Nanobody design against a DUF3892 domain-containing protein

The chemical problem at this site was to cover a mixed surface, where small nonpolar side chains lay among charged groups and exposed backbone that would need polar partners once shielded from water. The target was a DUF3892 domain-containing protein from Pseudomonadota, possibly a single domain of it, and the binder was a 113-residue nanobody. All structures and effects on binding were computed, and none was measured.

Target sequence: METITLENDNAPEVRFTGELVATAKSSSNSASRHYSGATGRWTELRLYRTAGGRYVAQSVGHTQWAGEHTRYNTVVCETAADVIAFFGHGWLAKELYGEAGIEDVQHVE

Starting nanobody: EVQLVESGGGVVQPGGSLRLSCVASRIIVSKRPMAWYRQTPGNQRDWLATIYGKGLPIYADSVKGRFTVSRDNAKNTVYLQMNSLRPEDTALYYCRDDLKGYWGQGTLVTVSS

Here is the predicted structure of the unmutated complex.
Amino acid sequence: METITLENDNAPEVRFTGELVATAKSSSNSASRHYSGATGRWTELRLYRTAGGRYVAQSVGHTQWAGEHTRYNTVVCETAADVIAFFGHGWLAKELYGEAGIEDVQHVE
Amino acid sequence: EVQLVESGGGVVQPGGSLRLSCVASRIIVSKRPMAWYRQTPGNQRDWLATIYGKGLPIYADSVKGRFTVSRDNAKNTVYLQMNSLRPEDTALYYCRDDLKGYWGQGTLVTVSS
Repeated sequence: METITLENDNAPEVRFTGELVATAKSSSNSASRHYSGATGRWTELRLYRTAGGRYVAQSVGHTQWAGEHTRYNTVVCETAADVIAFFGHGWLAKELYGEAGIEDVQHVE
Repeated sequence: EVQLVESGGGVVQPGGSLRLSCVASRIIVSKRPMAWYRQTPGNQRDWLATIYGKGLPIYADSVKGRFTVSRDNAKNTVYLQMNSLRPEDTALYYCRDDLKGYWGQGTLVTVSS
């Protein structure tokens, strides 16, 4: 494990000792099956495990456009359910959950 | 209700090995991250290892190369194989469902001459 410092827009940076668990990334290429739906912008999701046994989840909004900046939204999570609450249920998040082997299921009686 | 039941703890000499089991009910261990922790008196629980649904385990540096996490899906059981045990490995060992945060009751491991 290594020390990682993550950007966080309008909030303190998040620093921890940990390791990458999973990542998922959309494409700005409209011919890609991973197309973001937005020209010149795409999303990267990152999930980390900390040495203290927590998760750190980060959503990164990338852009190729002048006058725009990479956007970072980073949170500390206690459980994988908290990670799901942060990333949501969109197709990119579901790709990350599949990579991490996290079940995103609502149980109904 | 979810239950996690650890077993396989005991007394072992330094350099010895133990295999811990965590049997789960009301959850499926292959569908969520399952973790092992340990705790000594007066301290917080220390994370040791997590096995993810795809079977890609991650280890704390303190146990990497000595401990191995695995699972048996047919038995709905997670294992911790502990090799080259040291006196500092003496602790109460817990299984955790990392999706919902459920804890087992723990199993005691004592490494002593």

Numbering ran sequentially along each chain, without an antibody numbering scheme. Mutations were always in the binder and were made on the current lead, the best design up to that point. Target residues are marked as such.

Round 1. Y52W and I58L changed CDR2, where Y52 had packed against target V21, Y55 and A100, and I58 against target E19 and V21. The variant's predicted affinity came out behind that of the starting design, which stayed the lead. W52 kept the tyrosine's partners and added target I102, while L58 traded target V21 for R49. The larger ring or the lost valine contact could have been responsible.

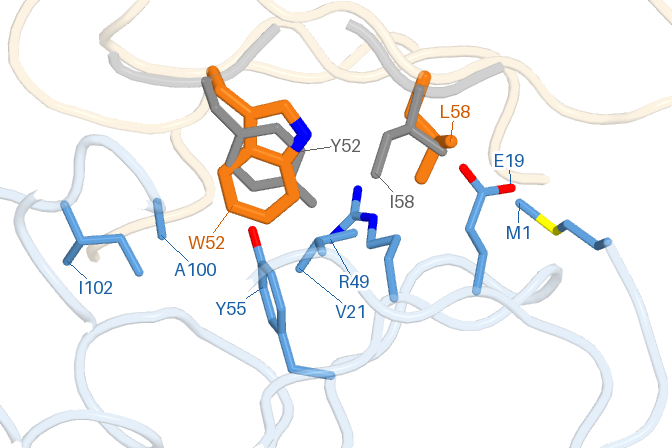
Y52W and I58L near target E19, V21, R49, Y55, A100 and I102, with old side chains in gray, new ones in orange and target residues in blue. Throughout, dashed lines are the polar contacts of just the one model drawn; a bond that most other predictions lack is treated as absent in the text.

Round 2. I28T replaced a CDR1 residue with no stable target contact, and K100R a CDR3 residue that only grazed target T79. Together they were predicted to make the nanobody bind better, and both were carried forward. T28 still had no stable partner and R100 still only grazed target T79, so the contacts did not explain the gain, and neither mutation could be credited alone.

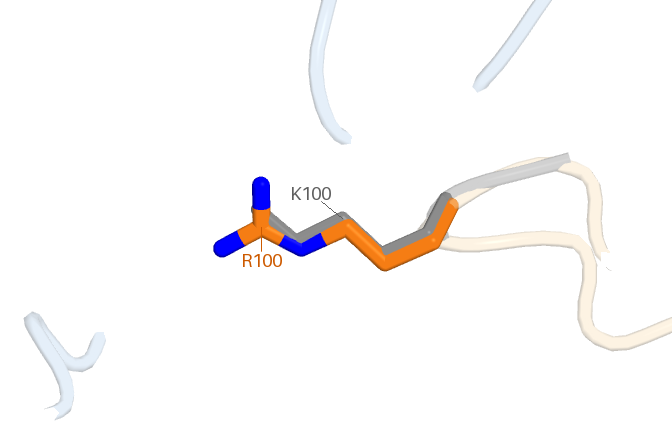
K100R, with no target residue close enough to be drawn.

Round 3. P33A removed a CDR1 proline that had packed against target A80 and I102. The computed verdict was a severely impaired binder, and the mutation was dropped. No reliable model of the complex emerged. Proline both offers a nonpolar ring and restricts the backbone, so alanine may have left a gap and loosened the loop.

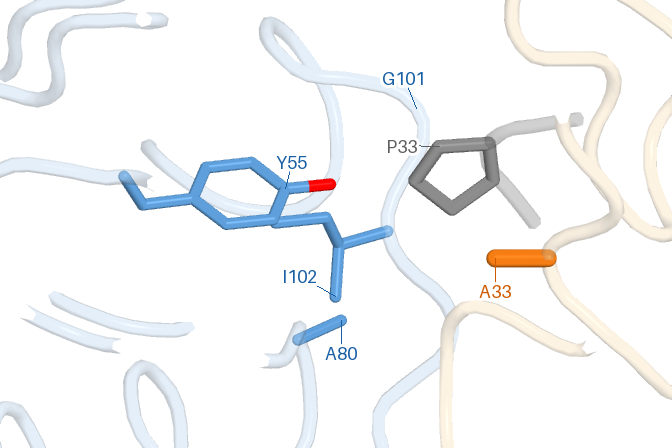
P33A near target Y55, A80, G101 and I102.

Round 4. L99N altered a CDR3 leucine that had rested on the helical target residues A80 and A81 and formed a backbone hydrogen bond with the latter. It seemed to hurt predicted binding badly and was not kept. N99 retained that bond and gained one to the backbone of target E103, but no longer packed on the alanines, and binder P33, G53 and I58 also lost contacts. A polar amide was probably a poor substitute for leucine against these methyl groups.

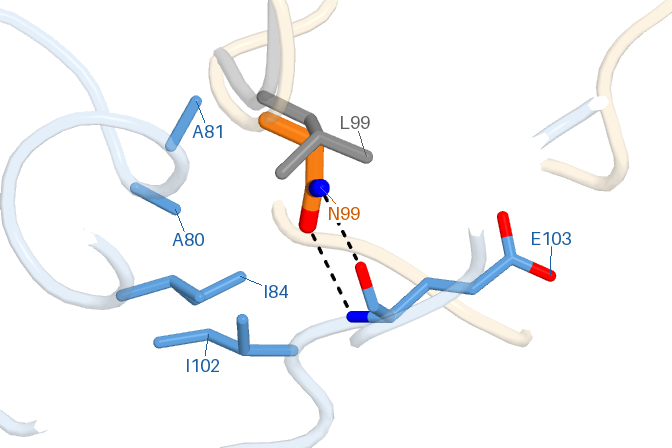
L99N near target A80, A81, I84, I102 and E103.

Round 5. Y52W was paired with Y59W in CDR2. In the current lead, Y52 packed against target V21 and Y55 and hydrogen-bonded to the latter, while Y59 only brushed target M1. The pair greatly compromised predicted affinity and was discarded. W52 reached further, to target L47, A100 and I102, but lost the hydrogen bond, and W59 stayed peripheral. Binder G53 also lost its backbone bonds to target A100 and G101, suggesting that the added bulk displaced the loop.

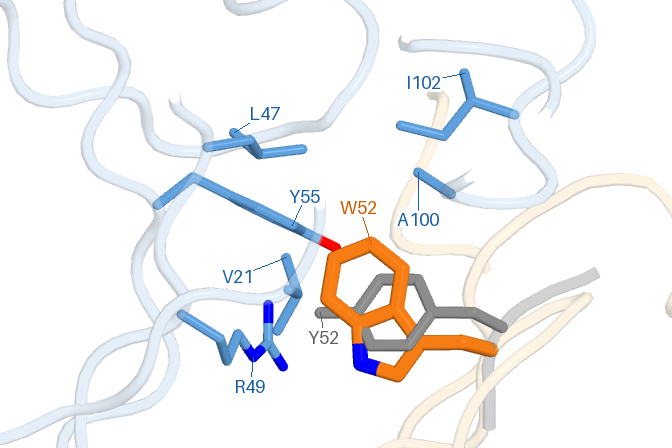
Y52W near target V21, L47, R49, Y55, A100 and I102.

Round 6. L56F changed a CDR2 leucine that had made only glancing contact with target V21. In the model, this variant outperformed the current lead by a wide margin and replaced it. F56 packed against target V21 and A100, binder Y52 and K54 gained packing on target A100, and binder I58 reached target R49. The broad ring probably bridged the nonpolar patch between the target's strand and helix, helping the rest of CDR2 settle.

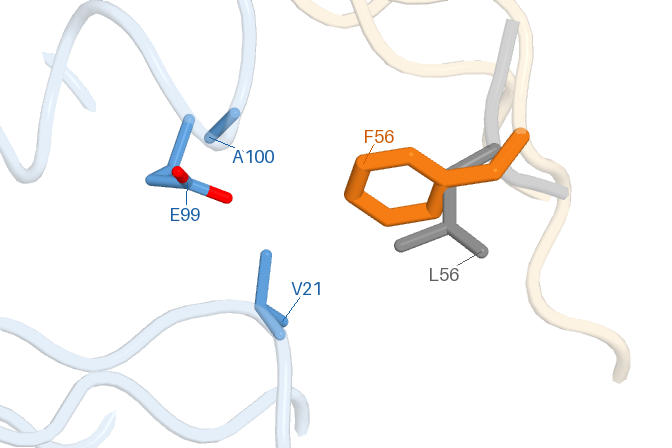
L56F near target V21, E99 and A100.

Round 7. K31T and R96E came together. K31 in CDR1 had packed against target E103 and shared a backbone hydrogen bond with it, while R96 in CDR3 lightly touched target G53, E78 and T79. Predicted affinity came out far behind the current lead's, and neither mutation was kept. The complex could not be modelled with confidence. Removing positive charges and adding a negative one near target glutamates was a plausible cause.

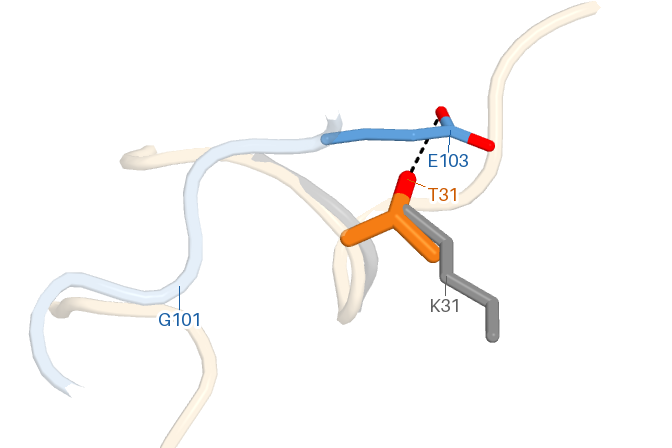
K31T near target G101 and E103.

Round 8. F56P and Y59W replaced the CDR2 ring lying on target V21 and A100 and the tyrosine skimming target M1. The nanobody was predicted to bind much worse, so the lead stood. P56 had no lasting contact, W59 stayed marginal, and binder K54 exchanged its packing on target A100 for a backbone bond there and packing on target G101. Loss of the phenyl ring fitted round 6, although Y59W may have contributed.

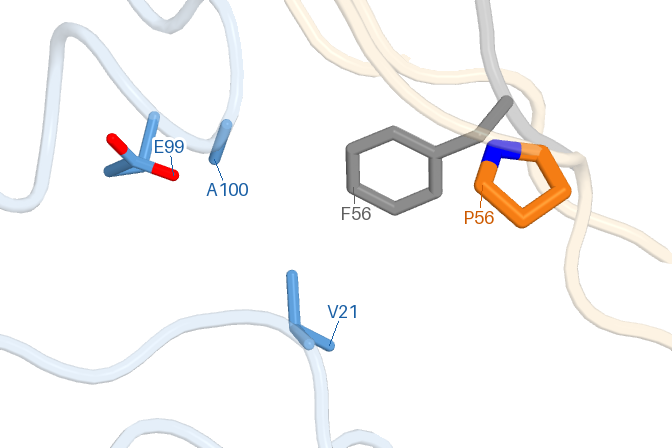
F56P near target V21, E99 and A100.

Round 9. K31Y and R96L replaced the lysine lying against target E103 and the arginine at the fringe of target G53, E78 and T79. The computed verdict was a heavily impaired binder, and both were dropped. No dependable pose was found. Since no acid was introduced this time, losing positive charge may itself have been costly, though the two positions could not be separated.

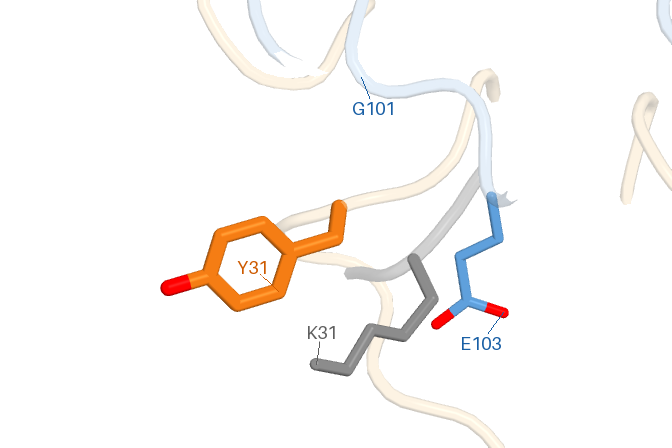
K31Y near target G101 and E103.

Round 10. K31R and R100K exchanged basic residues at the contact with target E103 and at a CDR3 position grazing target T79, A81 and V105. The pair seemed neutral for predicted binding, and the lead was retained. R31 preserved both the backbone bond and the packing with target E103, while K100 stayed peripheral. A long, positive side chain of either kind appeared acceptable at binder position 31.

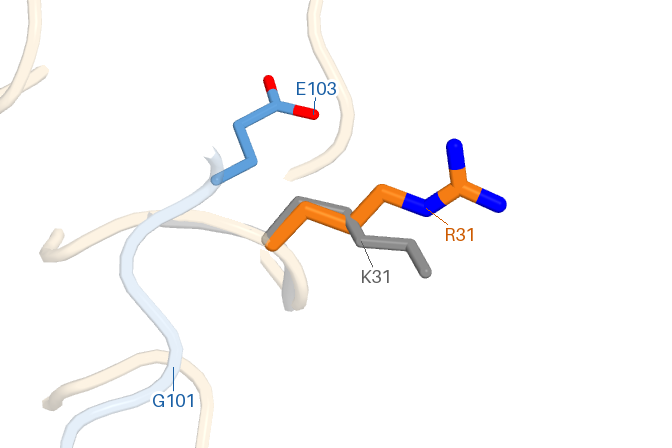
K31R near target G101 and E103.

Round 11. G101T added a side chain to a binder CDR3 glycine that had lain just within reach of target T79. The mutation compromised predicted affinity and was not adopted. T101 made the same faint contact, so the interface offered no explanation. A branched residue may have disfavored a backbone conformation open to glycine.

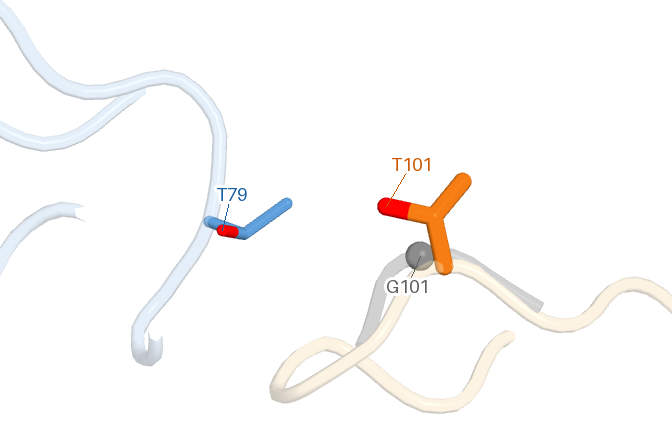
Binder G101T near target T79.

Round 12. R100Y replaced the CDR3 arginine loosely adjoining target T79, A81 and V105. This variant roughly matched the current lead in predicted binding and did not replace it. Y100 packed against target A81 and H107, while binder I58 lost its contact with target R49. The position seemed to be a tolerant edge, where extra packing brought no net gain.

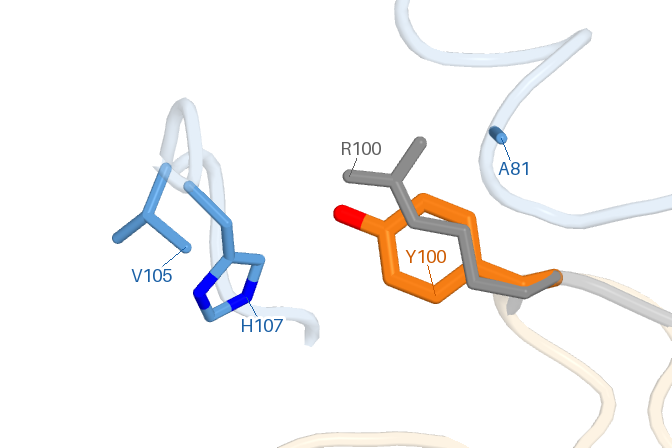
R100Y near target A81, V105 and H107.

Round 13. D98N and L99M changed neighbors in CDR3. D98 had formed a salt bridge with target R49, a hydrogen bond with target Y55 and a backbone bond with target A80, while L99 lay on target A80 and A81. Computed affinity came out far behind the current lead's, and the pair was rejected. No trustworthy pose remained. Asparagine could not supply the charge for the salt bridge, a likely cause, but methionine may also have fitted poorly.

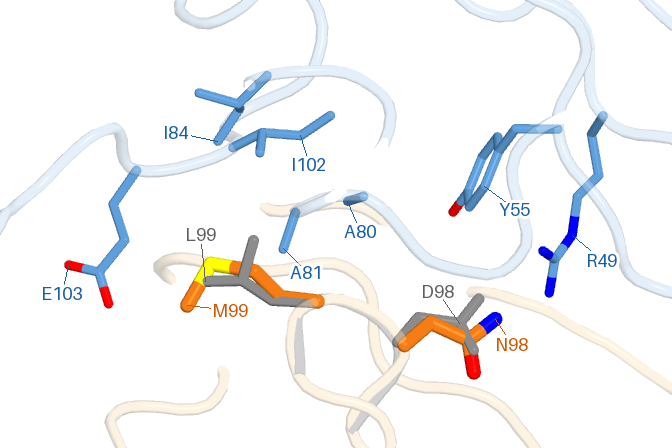
D98N and L99M laid onto the earlier design's pose, near target R49, Y55, A80, A81 and I102.

Round 14. K31N and Y52D replaced the lysine against target E103 and the tyrosine that covered target V21, Y55 and A100 and hydrogen-bonded to target Y55. They were predicted to make the nanobody bind far worse and were set aside. N31 kept only its backbone bond, and D52 packed only on target G101. Binder R32 and G53 lost backbone bonds to target G101 and A100, respectively. A short acid probably could not cover the nonpolar surface, and the shorter residue at position 31 may have added to the loss.

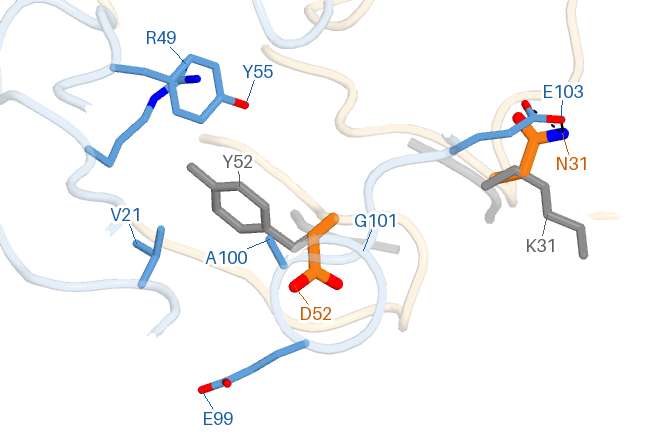
Y52D and K31N near target V21, Y55, A100, G101 and E103.

Round 15. R32G removed a CDR1 side chain that had formed a salt bridge with target E103, from a residue whose backbone bonded to target G101. The predicted verdict was an impaired binder, and R32 stayed. G32 only grazed target G101 and I102, while binder P33 lost its packing on target I102 and binder Y52 on target A100. The missing charge pair and a more flexible loop probably both mattered.

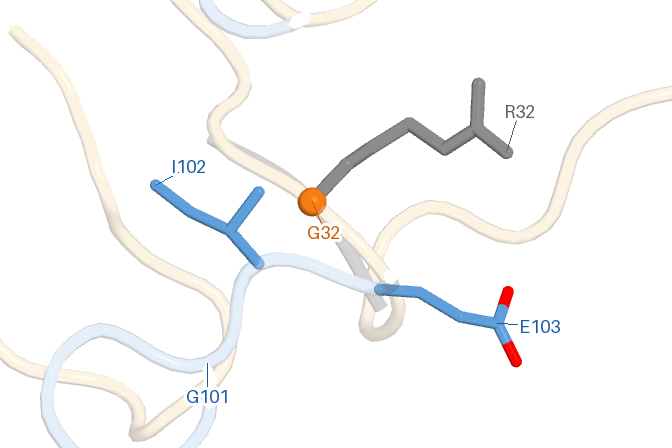
R32G near target G101, I102 and E103.

Round 16. K31N was combined with L99Y, altering the CDR1 contact with target E103 and the CDR3 contact with target A80 and A81. The combination seemed to hurt predicted binding severely and was dropped. The binder could not be placed reliably. Tyrosine may have been too large for the leucine's space, though K31N was never tested alone.

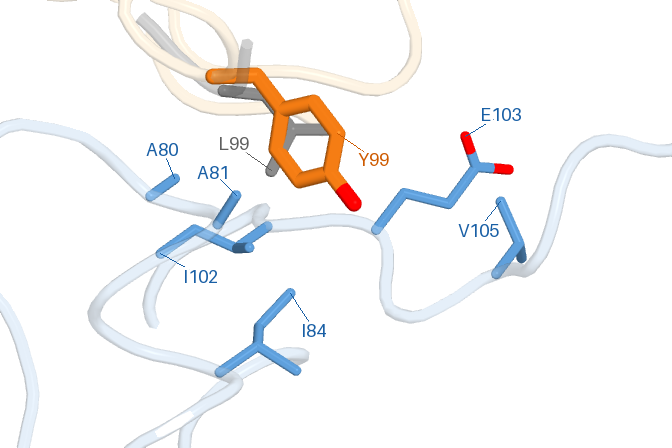
L99Y near target A80, A81, I84, I102, E103 and V105.

Round 17. T50V and G53A changed the binder's CDR2, where T50 had hydrogen-bonded to target R49 and G53 had formed backbone bonds with target A100 and G101. The pair strongly compromised modelled affinity and was not kept. V50, lacking a hydroxyl, merely packed against target R49, and A53 packed on target G101 without the backbone bonds. Binder R32, P33 and K54 also lost contacts. Either the missing hydroxyl or a methyl group crowding the close backbone approach could have accounted for this.

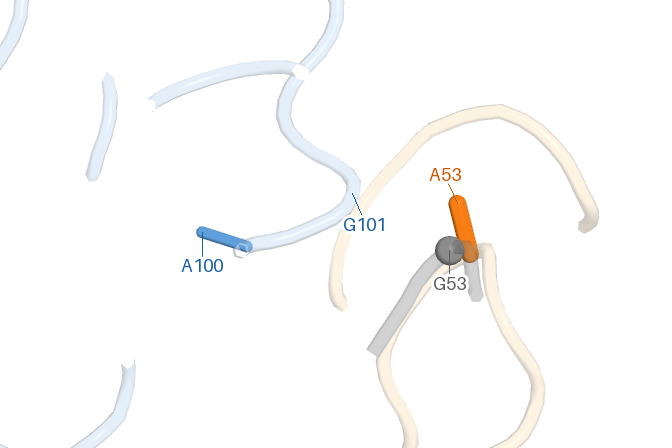
Binder G53A near target A100 and G101.

The best design overall came from round 6 and carried I28T, L56F and K100R. It had a confidently modelled interface and was predicted to bind far better than the start.

Final nanobody: EVQLVESGGGVVQPGGSLRLSCVASRITVSKRPMAWYRQTPGNQRDWLATIYGKGFPIYADSVKGRFTVSRDNAKNTVYLQMNSLRPEDTALYYCRDDLRGYWGQGTLVTVSS

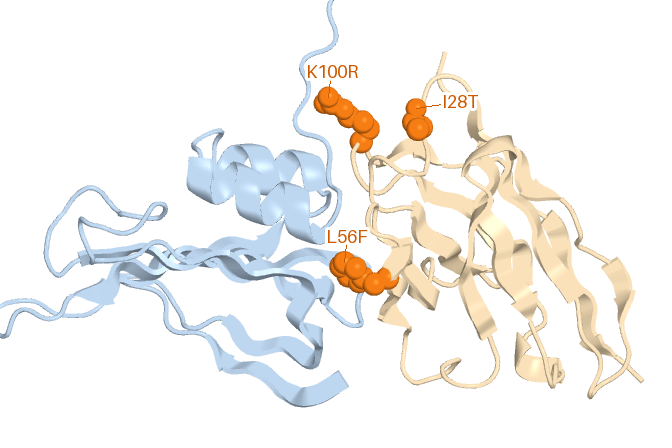
The whole final complex, with the target in pale blue, the binder in pale orange and side chains that differ from the start as orange spheres.

For this target, the predictions favored close nonpolar packing, with phenylalanine at binder position 56 over target V21 and A100, proline at 33 against target A80 and I102, and leucine at 99 on target A80 and A81. They also favored arginine at binder position 32 for target E103.

Evidence from paired mutations, and so less certain, supported binder Y52 beside target Y55, binder D98 and T50 facing target R49, lysine or arginine at binder position 31, and glycine at binder position 53 against the target backbone. Framework residues Y37, W47 and D61 contacted the target but went untested, while binder position 100 tolerated lysine, arginine or tyrosine.

The predictions argued against shrinking binder R32 or P33, placing a polar amide at 99, or putting threonine in place of the binder's G101. More tentatively, they disfavored tryptophan or aspartate at 52, neutralizing D98, and removing the positive charges at 31 and 96. New contacts tended not to pay when they came at the expense of existing packing or backbone hydrogen bonds.